# Mutating a minibinder against a dioxygenase ferredoxin

The target is the ferredoxin subunit of the naphthalene 1,2-dioxygenase system from Comamonadaceae.

Target sequence: MSDWHRASALDEVWEGAPLAVEVAGKPIALYRLGEEIHAIGDLCTHEPDVKLSDGYLDGETIECPMHQSCFNVRTGKVLTPPACNDLPVFPVRIEDGQVLVDIEGVEG

Starting binder: GGLSARELIDLAVKYSKKHADRFKKFLLTIIKFIGIEIEYDEEEISEERLKEVSFEILDHFEREGLMPKASPFLKVLENIVKNYQQ

This is the structural model for those sequences.
Amino acid sequence: MSDWHRASALDEVWEGAPLAVEVAGKPIALYRLGEEIHAIGDLCTHEPDVKLSDGYLDGETIECPMHQSCFNVRTGKVLTPPACNDLPVFPVRIEDGQVLVDIEGVEG
Amino acid sequence: GGLSARELIDLAVKYSKKHADRFKKFLLTIIKFIGIEIEYDEEEISEERLKEVSFEILDHFEREGLMPKASPFLKVLENIVKNYQQ
Repeated sequence: MSDWHRASALDEVWEGAPLAVEVAGKPIALYRLGEEIHAIGDLCTHEPDVKLSDGYLDGETIECPMHQSCFNVRTGKVLTPPACNDLPVFPVRIEDGQVLVDIEGVEG
Repeated sequence: GGLSARELIDLAVKYSKKHADRFKKFLLTIIKFIGIEIEYDEEEISEERLKEVSFEILDHFEREGLMPKASPFLKVLENIVKNYQQ
């Protein structure tokens, strides 16, 4: 079952600038890659108190600001230690200039 | 935060020193995304040039009366200052 929620306006999501949102109590980060919007969990899987959206984005790679674990923002896959678990990935839909996220998402 | 936008740029450039190439990529991404024309030396990255480009982005928003729309740019700078102090 899907469970779609409005996460943000489309024009709030800039390429190069991760956007932190909270959708139905879930901390999610939105990333713009060209014409695509990607939604993945915002909490580092190594340090769950740390938001990845506060880290350093380089292309498709988000680096956690605490211990520099890296994740792919398109797939949610962990790329470098100390994190060793992937981020949850949430399907995205764009309707009427709004970004919608399915919080019944799929692990990346 | 009580830093002015210009003070924030100075610090963000200073603290991204080990990551100057990544900061350059960030600035180029923003320039392309917001559609402004800024010339940038693709082969050289200097602290002074990174600051100049950052100020030109800020000046674009200030001159057009659009500072509230600069918040995604400023937020990344704030994160750099907060999280990557060297």

All structures and binding effects here are model predictions, and experiments might show something different.

## Trial 1: N to I at position 83

The starting binder is our first template, the design each mutation must beat. Its N83, in helix 4, hydrogen bonds to the backbone of target D54 and rests against P65. How would isoleucine change the binder's engagement with the target?

It strengthens predicted engagement, and the variant becomes the template. I83 gives up the hydrogen bond but lies against target G55, Y56 and P65, a patch that probably suits a nonpolar side chain. Elsewhere, the backbone of binder R22 gains a hydrogen bond to Y56, and binder K75 forms a salt bridge with D54.

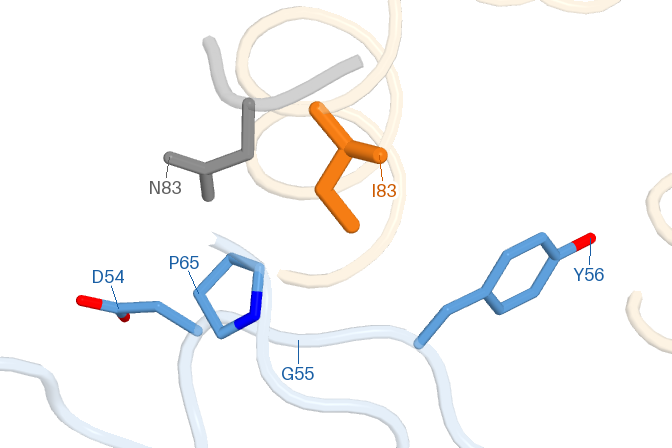
N to I at position 83, with the old side chain gray, the new one orange, and target D54, G55, Y56 and P65 blue. Dashes in these pictures mark polar contacts in a single prediction; the discussion ignores those that don't recur across predictions.

## Trial 2: R to L at position 22

Binder R22, in helix 2, leans on target Y56, hydrogen bonds to it through the backbone, and forms a salt bridge with E63. What's leucine likely to do to binding?

Likely diminish it sharply, so the template stays. The variant cannot be placed on the target with confidence. Leucine could cover an aromatic ring, but it lacks arginine's reach and charge, which may be needed to serve Y56 and E63 together.

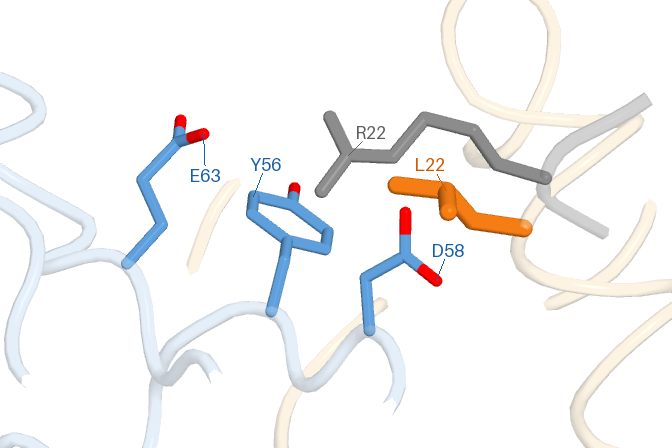
R to L at position 22, with target Y56, D58 and E63.

## Trial 3: F to V at position 73

Binder F73, in helix 4, only grazes target W14. Does a valine variant retain less affinity than the template?

Yes, it is predicted to retain far less. V73 makes no consistent target contact, and the binder shifts. Binder I30 loses W14, N79 loses its hydrogen bond to S53, and I83 loses G55. The large ring may brace the binder's helices, which would make it more important than its light contact suggests.

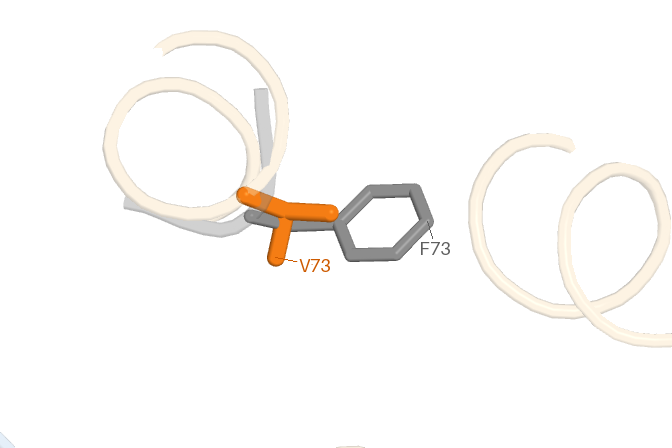
F to V at position 73, with the old binder laid onto the new pose and no target residue close enough to draw.

## Trial 4: R to V at position 22

Binder R22 still spans target Y56 and E63. How would a short, branched valine change engagement?

It greatly weakens predicted engagement, and no reliable pose emerges. Like leucine, valine cannot form the salt bridge, and it is also less at home in a helix. Nonpolar bulk alone seems insufficient here.

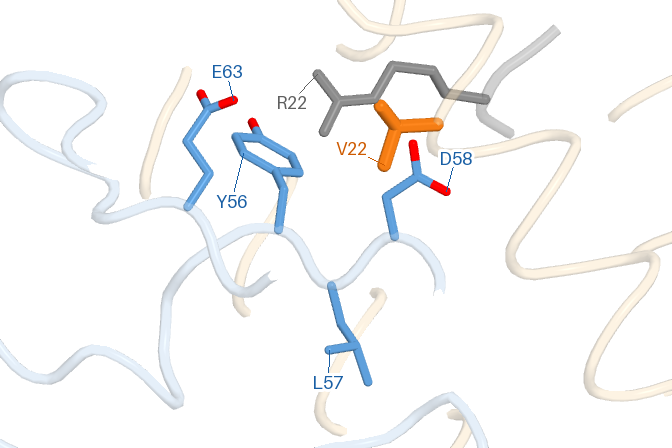
R to V at position 22, with target Y56, L57, D58 and E63.

## Trial 5: F to H at position 23

Binder F23, in helix 2, meets the target through a hydrogen bond from its own backbone to Y56. What's histidine likely to do to binding?

Likely diminish it severely, leaving the binder's placement uncertain. Histidine has the same backbone atoms, so the contact alone doesn't explain this. The phenyl ring may support the binder's fold in a way that a smaller, polar ring cannot.

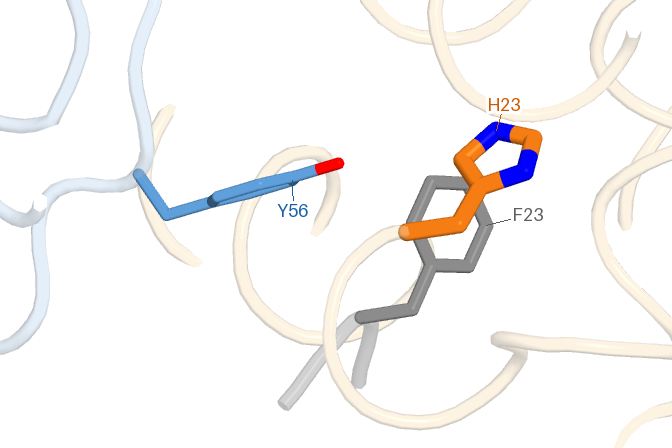
F to H at position 23, with target Y56.

## Trial 6: I to F at position 34

Binder I34, in helix 2, sits against target W14. Does a phenylalanine variant retain less affinity than the template?

Yes, its predicted affinity is lower. F34 still touches W14, and binder F26 settles against G16, but binder N79 loses its hydrogen bond to the S53 backbone. The larger ring may nudge the binder enough to disturb another part of the interface.

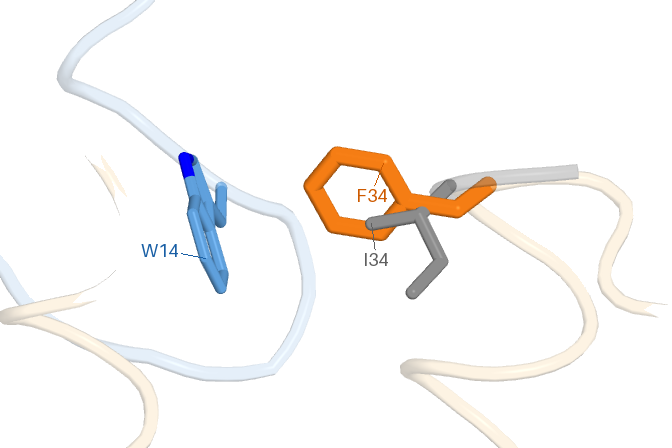
I to F at position 34, with target W14.

## Trial 7: Y to M at position 84

Binder Y84, in helix 4, lies against target Y56. How would methionine change engagement?

It weakens predicted engagement. M84 keeps the contact, but the backbone hydrogen bond from binder R22 to Y56 disappears. A flexible chain may steady this area less well than a rigid aromatic ring does.

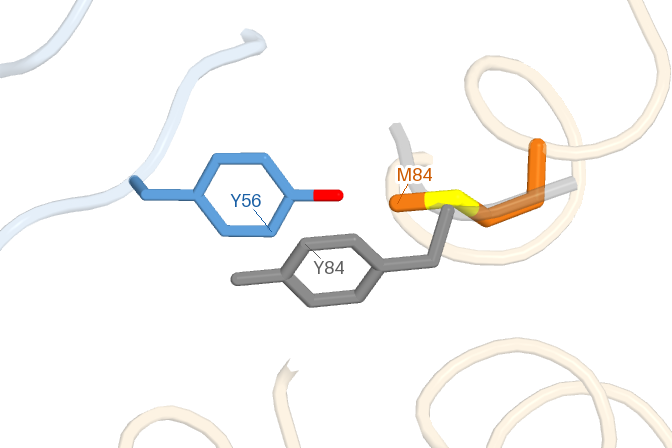
Y to M at position 84, with target Y56.

## Trial 8: F to G at position 23

Binder F23 contacts target Y56 through its backbone. What's glycine, with no side chain at all, likely to do to binding?

Likely diminish it drastically, with no dependable pose. Glycine tends to loosen helices, but histidine fares badly here too. The simplest inference covering both is that the binder relies on a large hydrophobic side chain at this position.

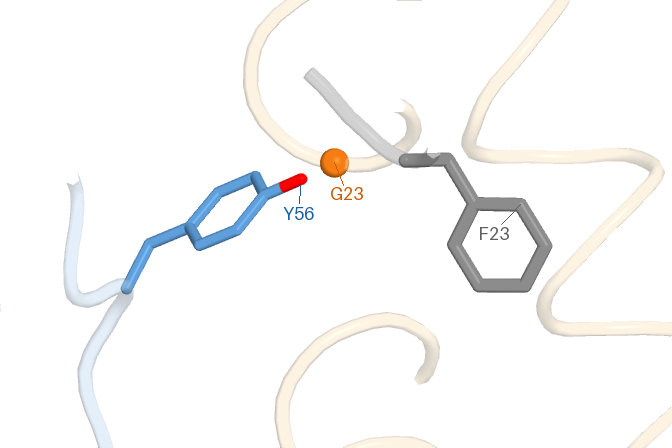
F to G at position 23, with the variant laid onto the earlier design's pose and target Y56 drawn.

## Trial 9: K to N at position 69

Binder K69, in helix 4, forms a salt bridge with target D11. Does an asparagine variant retain less affinity than the template?

No, it is predicted to retain about the same, and the template stays. The shorter, neutral N69 has no lasting target contact, and the binder adopts a different pose. The salt bridge may be dispensable, though the new pose could be masking its loss.

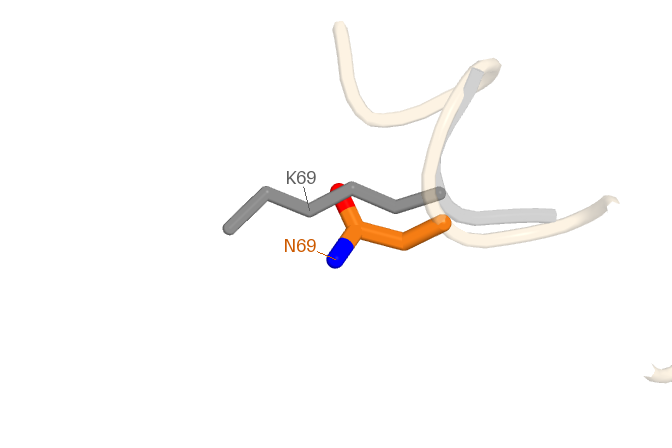
K to N at position 69, with the old binder laid onto the new pose and no target residue close enough to draw.

## Trial 10: P to V at position 72

Binder P72, also in helix 4, rests on target W14. How would valine change engagement?

It leaves predicted engagement roughly unchanged, so the mutation is not kept. V72 does not reliably touch the target, and the binder docks differently. Proline's rigid ring may help set the orientation without being required for a comparable fit.

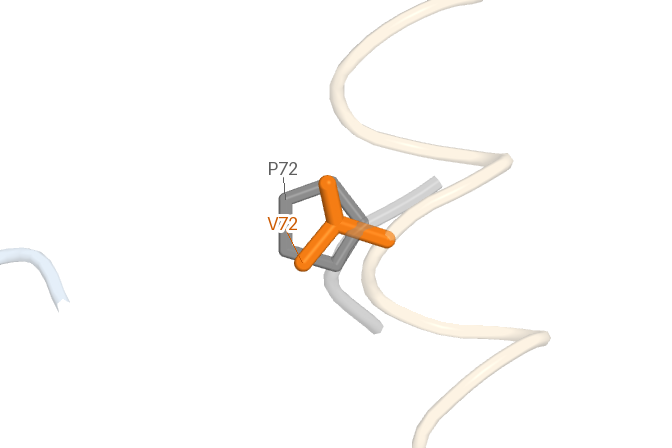
P to V at position 72, with the old binder laid onto the new pose and no target residue close enough to draw.

## Trial 11: R to K at position 22

Binder R22 pairs with target E63 while touching and hydrogen bonding to Y56. What's lysine, another long, positive residue, likely to do to binding?

Likely diminish it a great deal. K22 keeps the salt bridge and still leans on Y56, but the backbone hydrogen bond goes, and binder I83 loses G55. Those small changes don't fully explain the drop. Since leucine, valine and lysine all fare poorly, arginine's broad, flat guanidinium group may matter along with its charge.

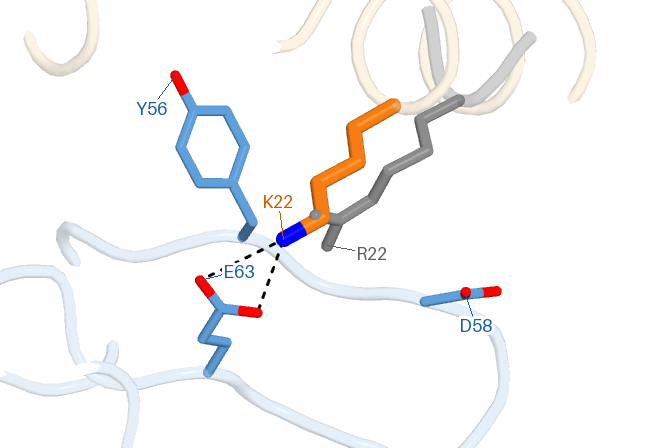
R to K at position 22, with target Y56, D58 and E63.

## Trial 12: N to H at position 79

Binder N79, in helix 4, hydrogen bonds to the backbones of target S53 and G55 and touches D54. Does a histidine variant retain less affinity than the template?

No, the predicted affinity is about the same, and the template stays. The binder takes another pose, with H79 against target W14, E15 and R32. These contacts may offset the lost ones, so the tie doesn't show that histidine can do asparagine's job.

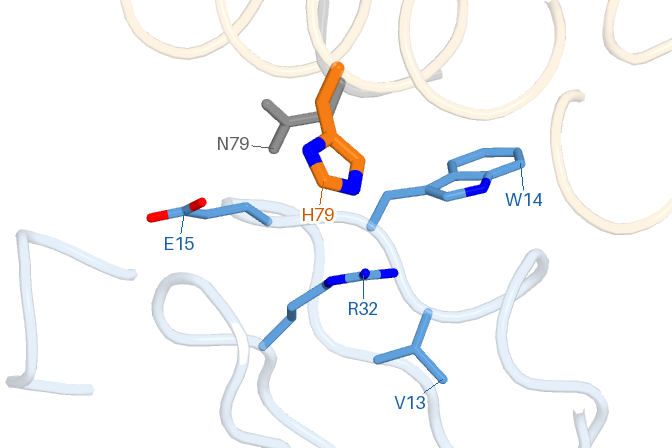
N to H at position 79, with the old binder laid onto the new pose and target V13, W14, E15 and R32 drawn.

## Trial 13: F to S at position 26

Binder F26, in helix 2, just brushes target G16. How would a small, polar serine change engagement?

It greatly strengthens predicted engagement, and this variant becomes the template. S26 only skims target Y56 and L57, while binder I83 loses P65, so new contacts don't account for the gain. Perhaps the bulky ring crowds the interface, and removing it lets the surrounding residues seat better.

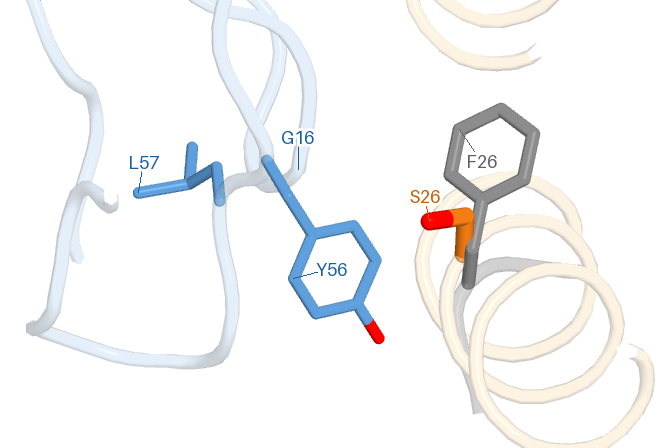
F to S at position 26, with target G16, Y56 and L57.

## Trial 14: I to N at position 34

In the new template, binder I34 still lies against target W14. What's asparagine likely to do to binding?

Likely diminish it sharply. The binder moves to a different pose, where N34 hydrogen bonds to target Y56. A polar amide is probably a poor partner for the broad face of tryptophan. Together with the phenylalanine result, this suggests a need for a medium-sized hydrophobic residue.

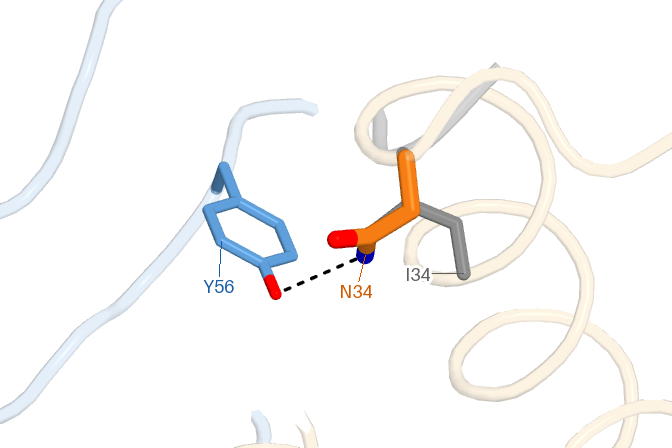
I to N at position 34, with the old binder laid onto the new pose and target Y56 drawn.

## Trial 15: Y to V at position 40

Binder Y40 sits in a loop and makes no regular contact with the target. Does a valine variant retain less affinity than the template?

No, it is predicted to hold more, and it becomes the template. V40 doesn't consistently touch the target either, so contacts offer no explanation. The effect may be indirect, through the shape of the loop or the binder's own packing.

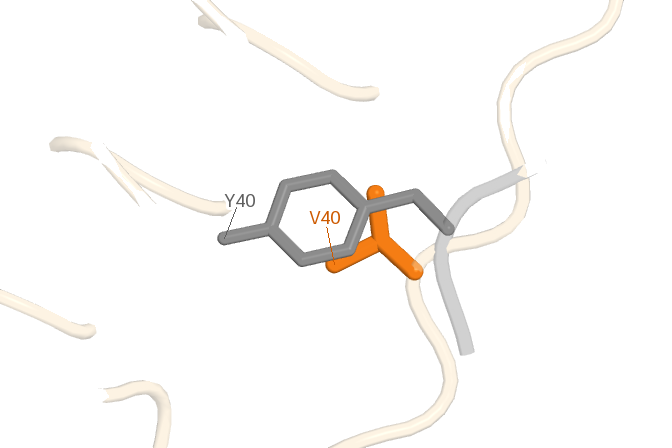
Y to V at position 40, with no target residue close enough to draw.

## Trial 16: I to N at position 34

The template now carries V40, and its I34 rests against target W14. How would asparagine change engagement in this background?

It greatly weakens predicted engagement, and the template stays. Once more the pose changes, and N34 hydrogen bonds to target Y56. The loop mutation apparently does nothing to relieve the need for a nonpolar residue beside W14.

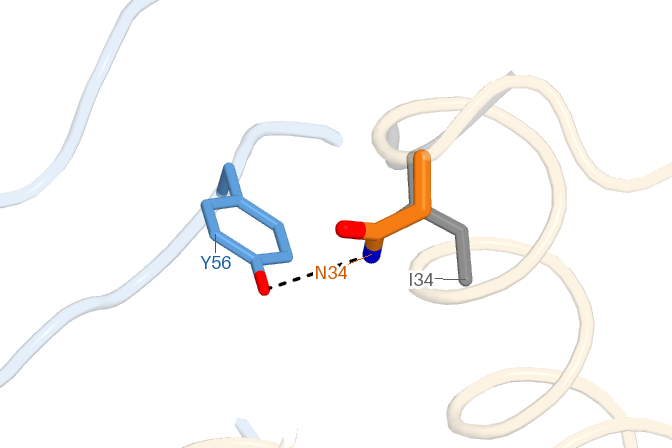
I to N at position 34 in the V40 template, with the old binder laid onto the new pose and target Y56 drawn.

## What this target wants from a binder

The best design comes from trial 15 and carries three mutations: N to I at position 83, F to S at position 26, and Y to V at position 40. It is predicted to bind far better than the starting binder, with a confidently modelled interface.

Final binder: GGLSARELIDLAVKYSKKHADRFKKSLLTIIKFIGIEIEVDEEEISEERLKEVSFEILDHFEREGLMPKASPFLKVLENIVKIYQQ

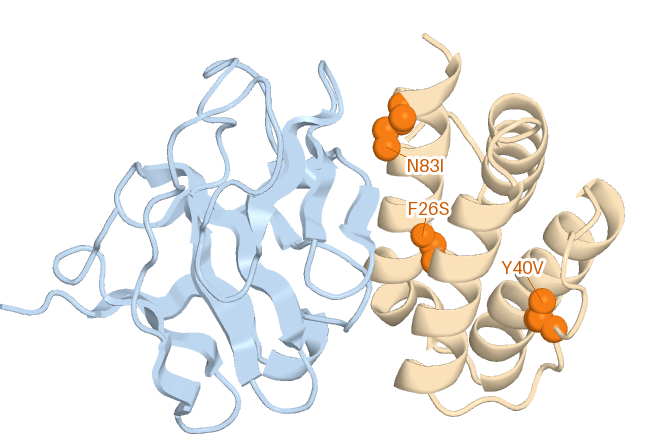
The final complex, with the target pale blue, the binder pale orange, and side chains that differ from the start as orange spheres.

The predictions favor a hydrophobic pocket around target W14, formed by binder I30, F33, I34, F61, P72 and F73. Isoleucine beats both a larger and a polar residue at 34, and phenylalanine beats valine at 73. Alongside, binder T29 covers target E15 and G16, and V76 meets A17.

Around target Y56, they favor arginine at binder position 22, where it also reaches E63, and nonpolar isoleucine at 83. Tyrosine is preferred to methionine at 84, although Y84 is not among the final contacts. Polar partners complete the interface: binder K25 pairs with target D58, K75 and K82 pair with D54, and N79 hydrogen bonds to the S53 and G55 backbones. Of these, only N79 is tested, and its replacement ties in another pose.

Positions with little direct contact matter too: the predictions favor phenylalanine at binder position 23, small serine at 26 and valine at 40. They argue against replacing R22, even with lysine, shrinking F23 or F73, putting a polar residue at 34, or keeping the bulky ring at 26.